A binder for this site on an OmpH family outer membrane protein from Saccharospirillaceae faced a problem of mixed chemistry. The target's helices and loops placed greasy side chains among acidic and basic ones, and covering a charge without offering it a partner usually costs energy. All structures and binding outcomes here came from computation, not measurement.

Target sequence: MTTLISPRIFVSALLAFFVSAGAMAQSSGEARIAVLDQEYVLFQSEAAKQATAELRQSFGGEERRVRQLEEEVTELRARLDADAGLLTENELTSLNLQIESKLREREELVRRLQSAQQNRRQAFLREYESVLTSVLEDIIVEQNIVLLVSAAEVIYARPELDITPLALDRFNAAIAAGNN

Starting minibinder, the first parent sequence: MTLEEAKEKYKKELKEMKENGYFKLKARYILGSSLFNNPPLPFSDDYDEYADALDEVIKEVYD

Folding the sequences together gives this model.
């Protein structure tokens, strides 16, 4: 009859293997670095496209007037060039005053459009900043990201580090779910 | 500036950036940030068209 080997030796060997394997596997495979273009996510989103459509509804008339004024100035300048030797001093002065008046109106409309665009940008940031933060927190946890760097601060990153497309898709989905 | 003029401007700038060693991520950030902070006029109806055009040209140049 063979006597069995001491169970104390068997238990000690198994414990050593588990500790070594577990520690090395966890420490070597989990840290991730990622890069994000936040402006791209915010302003290429479906929500940003909707905000632009709303702005167009409010200011489309002014934008069409800017284009019309540009065409009118172009026509008046072409007349000055074509007829310069045929126009009296009074006619030249009158055409230049018309051009100046149209350019002043254009500049005023452009200032209003620029102000409206800046106000849209600010309102959009206030409305959606918390949604973007929540989306990024989820991605950071899911991918075990230990450092997320802005594209503004990056000279180079490999394309697989760029989470911008993923963040955009998640941002769009989060807004769509919240609108229901 | 027209949408086609904007596409040609973006293409020229992106080709110059690529030739100067700019990677796609950085070129997209530089031009995208410029567009978002100083969009062209008349633009309130067309802003998204310029943004989509930039994306299209980035893919064309950097494929």
């Amino acid at each position: 009859m063979t006597t069995l080997i001491s169970p104390r030796i068997f238990v000690s060997a198994l414990l050593a293997f588990f500790v070594s394997a577990g520690a090395m596997a966890q420490s070597s495979g989990e840290a991730r670095i990622a890069v994000l273009d936040q402006e791209y996510v915010l302003f290429q989103s479906e929500a940003a496209k909707q905000a632009t459509a709303e702005l167009r509804q409010s200011f489309g008339g002014e934008e069409r007037r800017v284009r019309q004024l540009e065409e009118e100035v172009t026509e008046l300048r072409a007349r000055l060039d074509a007829d310069a030797g045929l126009l009296t001093e009074n006619e030249l002065t009158s055409l230049n005053l018309q051009i100046e008046s149209k350019l002043r109106e254009r500049e005023e409309l452009v200032r209003r459009l620029q102000s409206a665009q800046q106000n849209r940008r600010q309102a959009f940031l206030r409305e959606y900043e918390s949604v973007l933060t929540s989306v990024l927190e989820d991605i950071i946890v899911e991918q075990n990201i230990v450092l997320l760097v802005s594209a503004a601060e990056v000279i180079y990153a490999r394309p697989e580090l760029d989470i911008t497309p993923l963040a955009l898709d998640r941002f769009n989905a989060a807004i769509a779910a919240g609108n229901n | 500036m027209t949408l086609e003029e904007a596409k040609e401007k973006y293409k020229k700038e992106l080709k110059e950036m690529k030739e100067n060693g700019y990677f796609k991520l950085k070129a997209r950030y530089i031009l995208g940030s410029s567009l978002f902070n100083n969009p062209p006029l008349p633009f309130s109806d067309d802003y998204d068209e310029y943004a989509d055009a930039l994306d299209e040209v980035i893919k064309e140049v950097y494929d």

## Step 1: positions 23 and 45

Changing F to S at position 23 and D to F at position 45 yielded a binder predicted to grip the target more firmly than the parent sequence. In the binder's loop, D45 had formed a salt bridge with target R56 but sat near the like charge of E63. F45 instead lay against target L55, R56, F59, L113 and Q117, while binder D46 took over the salt bridge. S23 touched target Y156, as F23 had. Filling a greasy patch and relieving repulsion plausibly helped, although the changes were not tested separately. Both were kept.

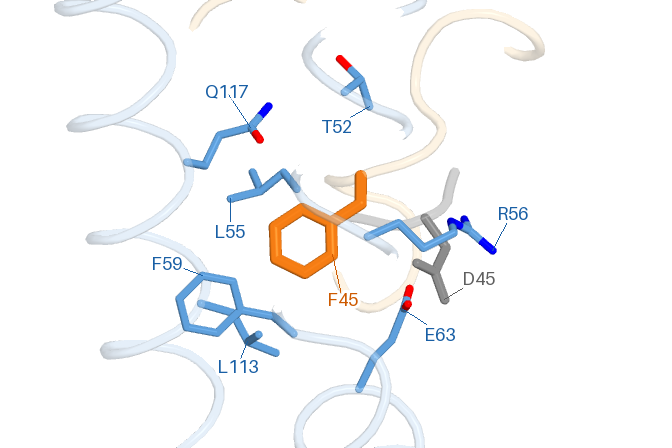
D to F at position 45 near target L55, R56, F59 and E63, with the old side chain gray, the new one orange and target residues blue. The close-ups each come from a single predicted structure, whose polar contacts are dashed; only those that persist from model to model count as bonds in the text.

## Step 2: position 29

Y to P at position 29 likely disfavored complex formation, by a wide margin. Y29, in the binder's second helix, had rested on target D37, A151 and A152, and the variant could not be docked reliably. Proline removed the ring and probably distorted the helix, since it lacks a backbone NH. The parent sequence stayed.

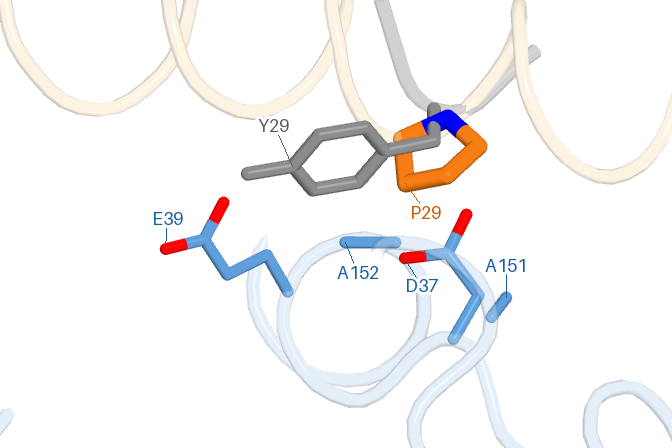
Y to P at position 29, with target D37, A151 and A152.

## Step 3: position 23

A loop change, S to L at position 23 of the binder, weakened predicted binding. Both side chains touched target Y156, but farther away binder Y29 lost target D37 and binder N37 lost its hydrogen bond to E39. The bulkier leucine may have shifted the fit, though the local contacts did not show how. Serine was retained.

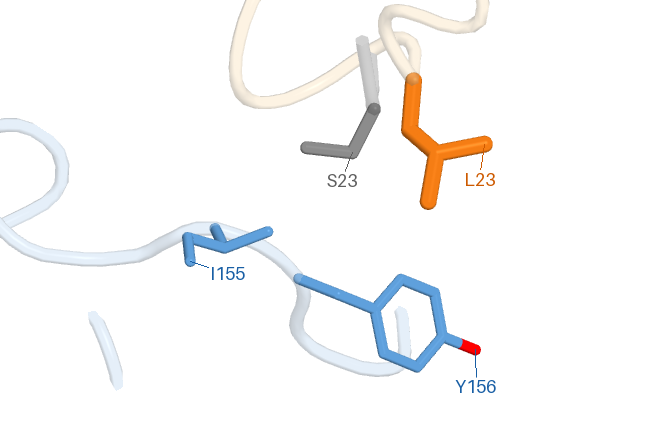
S to L at position 23, beside target I155 and Y156.

## Step 4: position 36

The change was F to S at position 36, and the modelled hold became much looser. From the second helix, F36 had lain against target E39, Y40 and F43, with its backbone hydrogen-bonded to R121. Serine left no credible complex, presumably because it was too small to cover this partly aromatic surface, and was dropped.

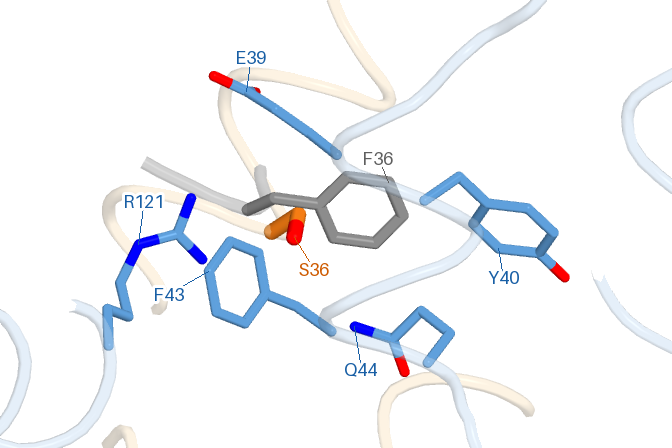
F to S at position 36, with target E39, Y40, F43 and R121.

## Step 5: positions 25, 26 and 55

L to D at position 25, K to Y at position 26 and D to F at position 55 yielded a binder expected to grip far less firmly. L25 had touched target V35 and D162, K26 had hydrogen-bonded to the backbone of A151, A152 and V154, and binder D55, in the third helix, had bonded to Y40 and Q44. No dependable pose emerged. An acid placed beside D162 or the loss of either set of hydrogen bonds could have been responsible. None of the changes was kept.

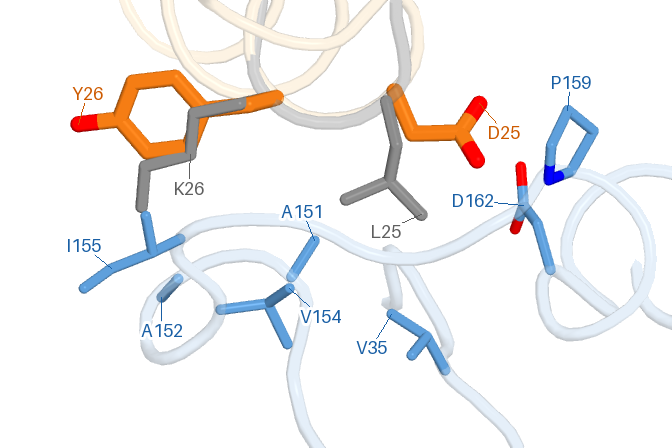
K to Y at position 26 and L to D at position 25, laid onto the earlier pose near target V35, A152, V154 and D162.

## Step 6: position 42

P to Y at position 42 likely left complex formation about as favorable as before. The loop proline had only grazed target V66, whereas tyrosine packed against V66 and L113 and hydrogen-bonded to E70. These added contacts brought no clear gain, for reasons the structure left open, and proline stayed.

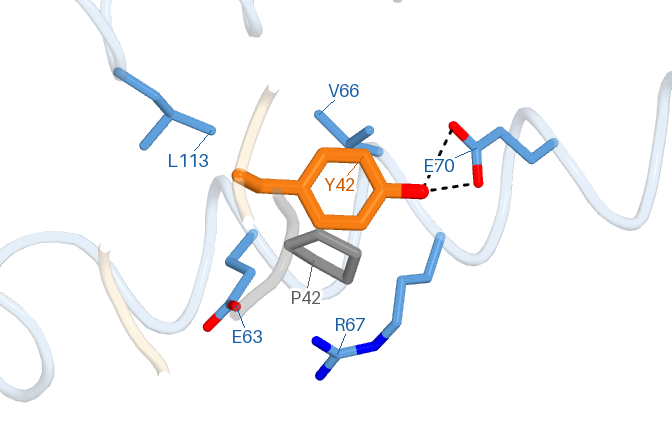
P to Y at position 42, with target V66, E70 and L113.

## Step 7: position 28

In the binder's second helix, R to L at position 28 greatly weakened computed binding. R28 had formed salt bridges with target D37 and D162, hydrogen-bonded to T164 and leaned on Y40. With leucine the binder's placement became uncertain, probably because a shorter, nonpolar side chain could not satisfy this polar, acidic patch. Arginine remained.

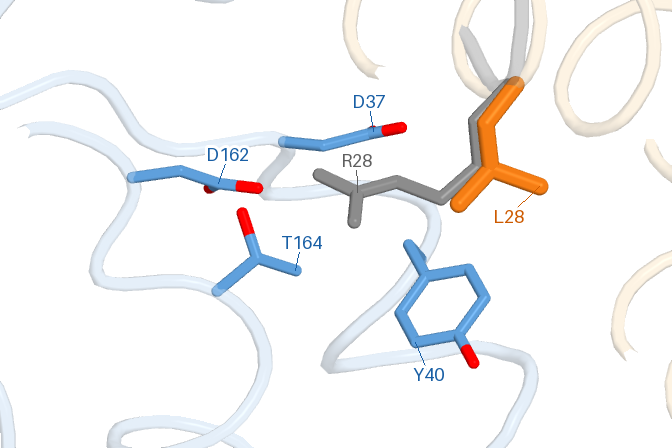
R to L at position 28, laid onto the earlier pose with target D37, Y40, D162 and T164.

## Step 8: position 41

With L to Q at position 41, the predicted hold became tighter. L41, in the binder's loop, had touched target Q114, but Q41 made no lasting contact, and binder N37 lost its bond to E39. The contacts did not explain the gain, although a polar residue may have suited an exposed position. Q41 joined the parent sequence.

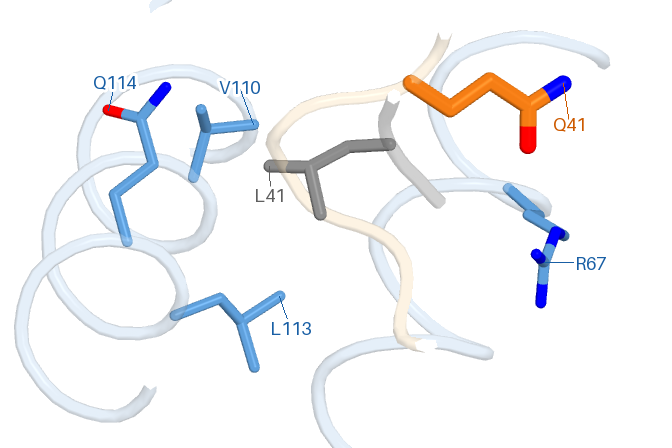
L to Q at position 41, near target V110, L113 and Q114.

## Step 9: positions 28 and 36

R to T at position 28 with F to M at position 36 yielded a binder modelled to grip much less firmly. No reliable pose remained once the arginine serving target D37 and D162 and the ring lying on target F43 and R121 were both gone. Step 7 suggested that losing arginine could have sufficed, so methionine's own effect stayed unknown. Both changes were discarded.

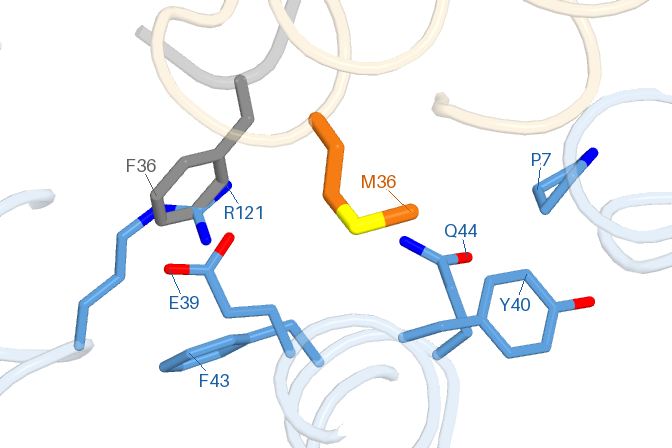
F to M at position 36, with target Y40, F43 and R121.

## Step 10: position 29

Y to H at position 29 likely disfavored complex formation. Histidine kept the packing on target D37, A151 and A152 and added a hydrogen bond to D37. However, binder F36 lost its backbone bond to R121, and binder D52 its bond to Q44. The larger tyrosine ring may have seated the helix better, and it was retained.

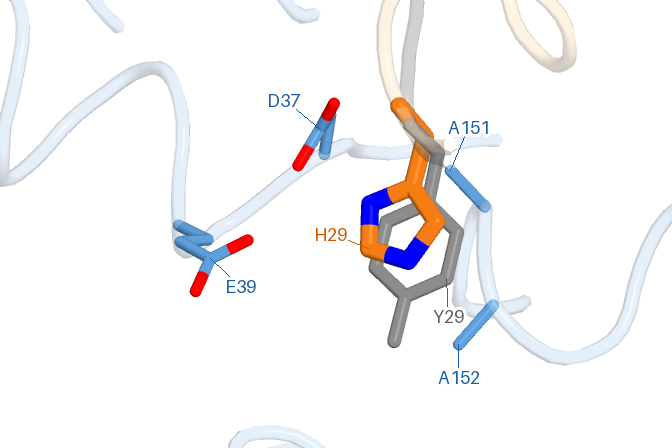
Y to H at position 29, with target D37, A151 and A152.

## Step 11: positions 37 and 52

Two helix changes, N to Y at position 37 and D to Y at position 52, sharply weakened predicted binding. Binder N37 had lacked a steady partner, and Y37 merely brushed target E39 and R121. Binder D52 had bonded to target Q44 and formed a salt bridge with K49, whereas Y52 offered K49 only packing and a neutral hydrogen bond. Binder L25, K26 and F45 also lost contacts. The missing charge pair was one possible cause, and neither change was kept.

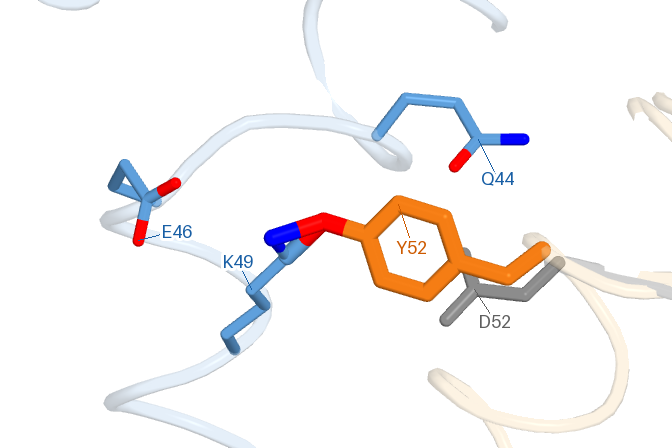
D to Y at position 52, with target Q44 and K49.

## Step 12: positions 26 and 42

The changes were K to E at position 26 and P to A at position 42, and the expected hold became far looser. Binder P42 had hardly reached target Q114, while K26 had donated hydrogen bonds to the backbone of A151, A152 and V154. Glutamate cannot donate to backbone carbonyls, making it the likelier, though unproven, reason that no trustworthy pose appeared. The parent sequence stayed.

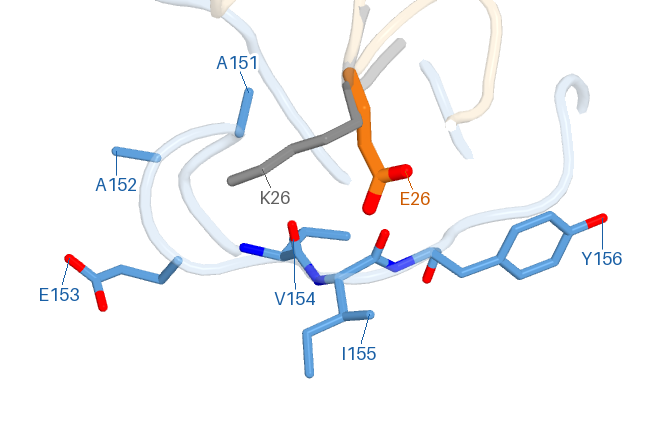
K to E at position 26, laid onto the earlier pose with target A151, A152 and V154.

## Step 13: position 36

F to Y at position 36 yielded a binder predicted to grip more firmly. Y36 preserved the packing on target F43 and the backbone bond to R121, reached E39, and hydrogen-bonded to Q44. Binder S23 gained bonds to the backbone of target I155 and A157, although R28 lost both salt bridges. Adding a hydroxyl while keeping the ring apparently suited the polar rim of this patch, and Y36 was carried forward.

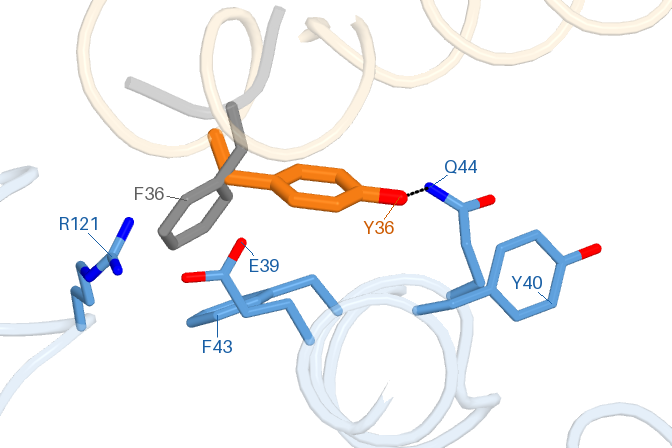
F to Y at position 36, with target E39, F43, Q44 and R121.

## Step 14: positions 9, 25 and 48

K to Y at position 9, L to I at position 25 and D to T at position 48 together likely favored complex formation. Position 9, in the first helix, had no steady target contact either way. I25 kept target V35 and A151 and added D162. In the third helix, T48 settled against target K49 and T52, where D48 had only skimmed K49. Binder R28 also regained D162 and T164. Closer packing may have helped, but no single change could be credited. All three were kept.

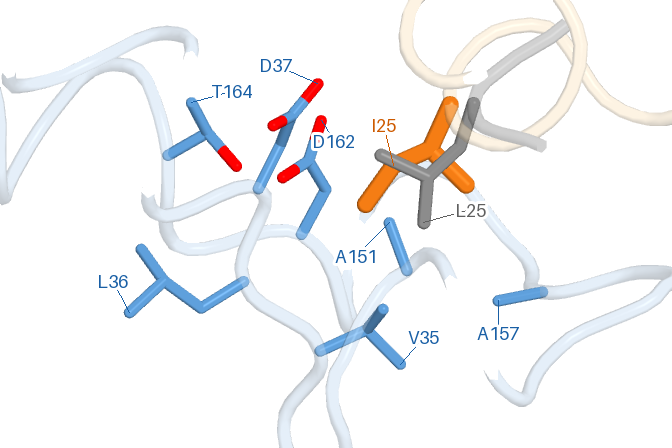
L to I at position 25, with target V35, A151 and D162.

## Step 15: positions 28 and 42

R to H at position 28 of the helix and P to S at position 42 of the loop strongly weakened modelled binding. H28 still touched target Y40 but lost D162 and T164, and binder Y36 lost Q44. S42, like the proline, barely met the target. Histidine, shorter and mostly uncharged, was the more probable cause given the other replacements of R28. Neither change was kept.

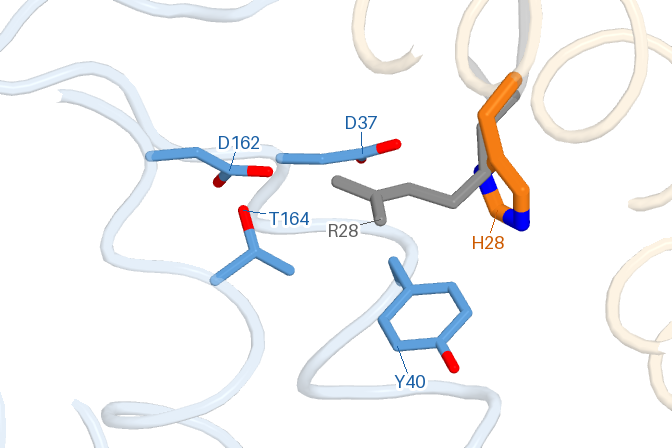
R to H at position 28, with target D37, Y40, D162 and T164.

## The final design and the target's preferences

The best design came from step 14 and carried Y9, S23, I25, Y36, Q41, F45 and T48. It was predicted to bind far better than the start, with a confidently modelled interface.

Final sequence: MTLEEAKEYYKKELKEMKENGYSKIKARYILGSSLYNNPPQPFSFDYTEYADALDEVIKEVYD

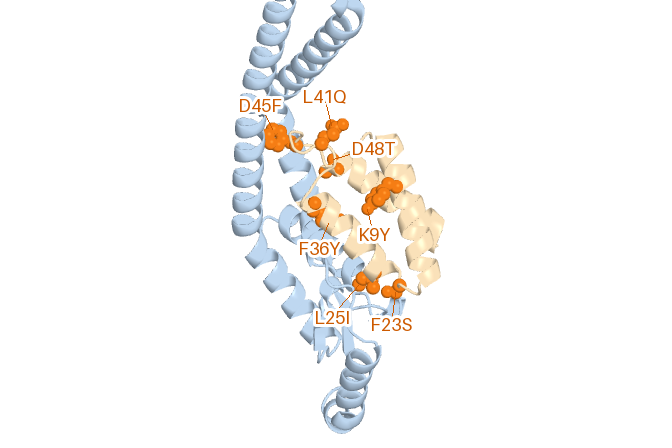
The whole final complex, with the target pale blue, the binder pale orange and side chains that differ from the start as orange spheres.

The predictions favored an interface carried by the binder's second helix and the following loop. That helix did best with arginine at 28 near target D162 and T164, tyrosine at 29 against A151 and A152, and an aromatic ring at 36 against target F43, preferably tyrosine to reach Q44. In the loop, glutamine outdid leucine at 41, while extra bulk at 42 added nothing clear.

Support from combined changes was less certain. It pointed to phenylalanine at 45 on the target's L55, F59 and L113 patch, a branched hydrophobic residue at 25 against V35, lysine at 26 for the backbone around A152, and an acid at 52 opposite K49. The predictions argued against replacing R28, putting proline or histidine at 29, shrinking 36 to serine, or exchanging the small serine at 23 for leucine.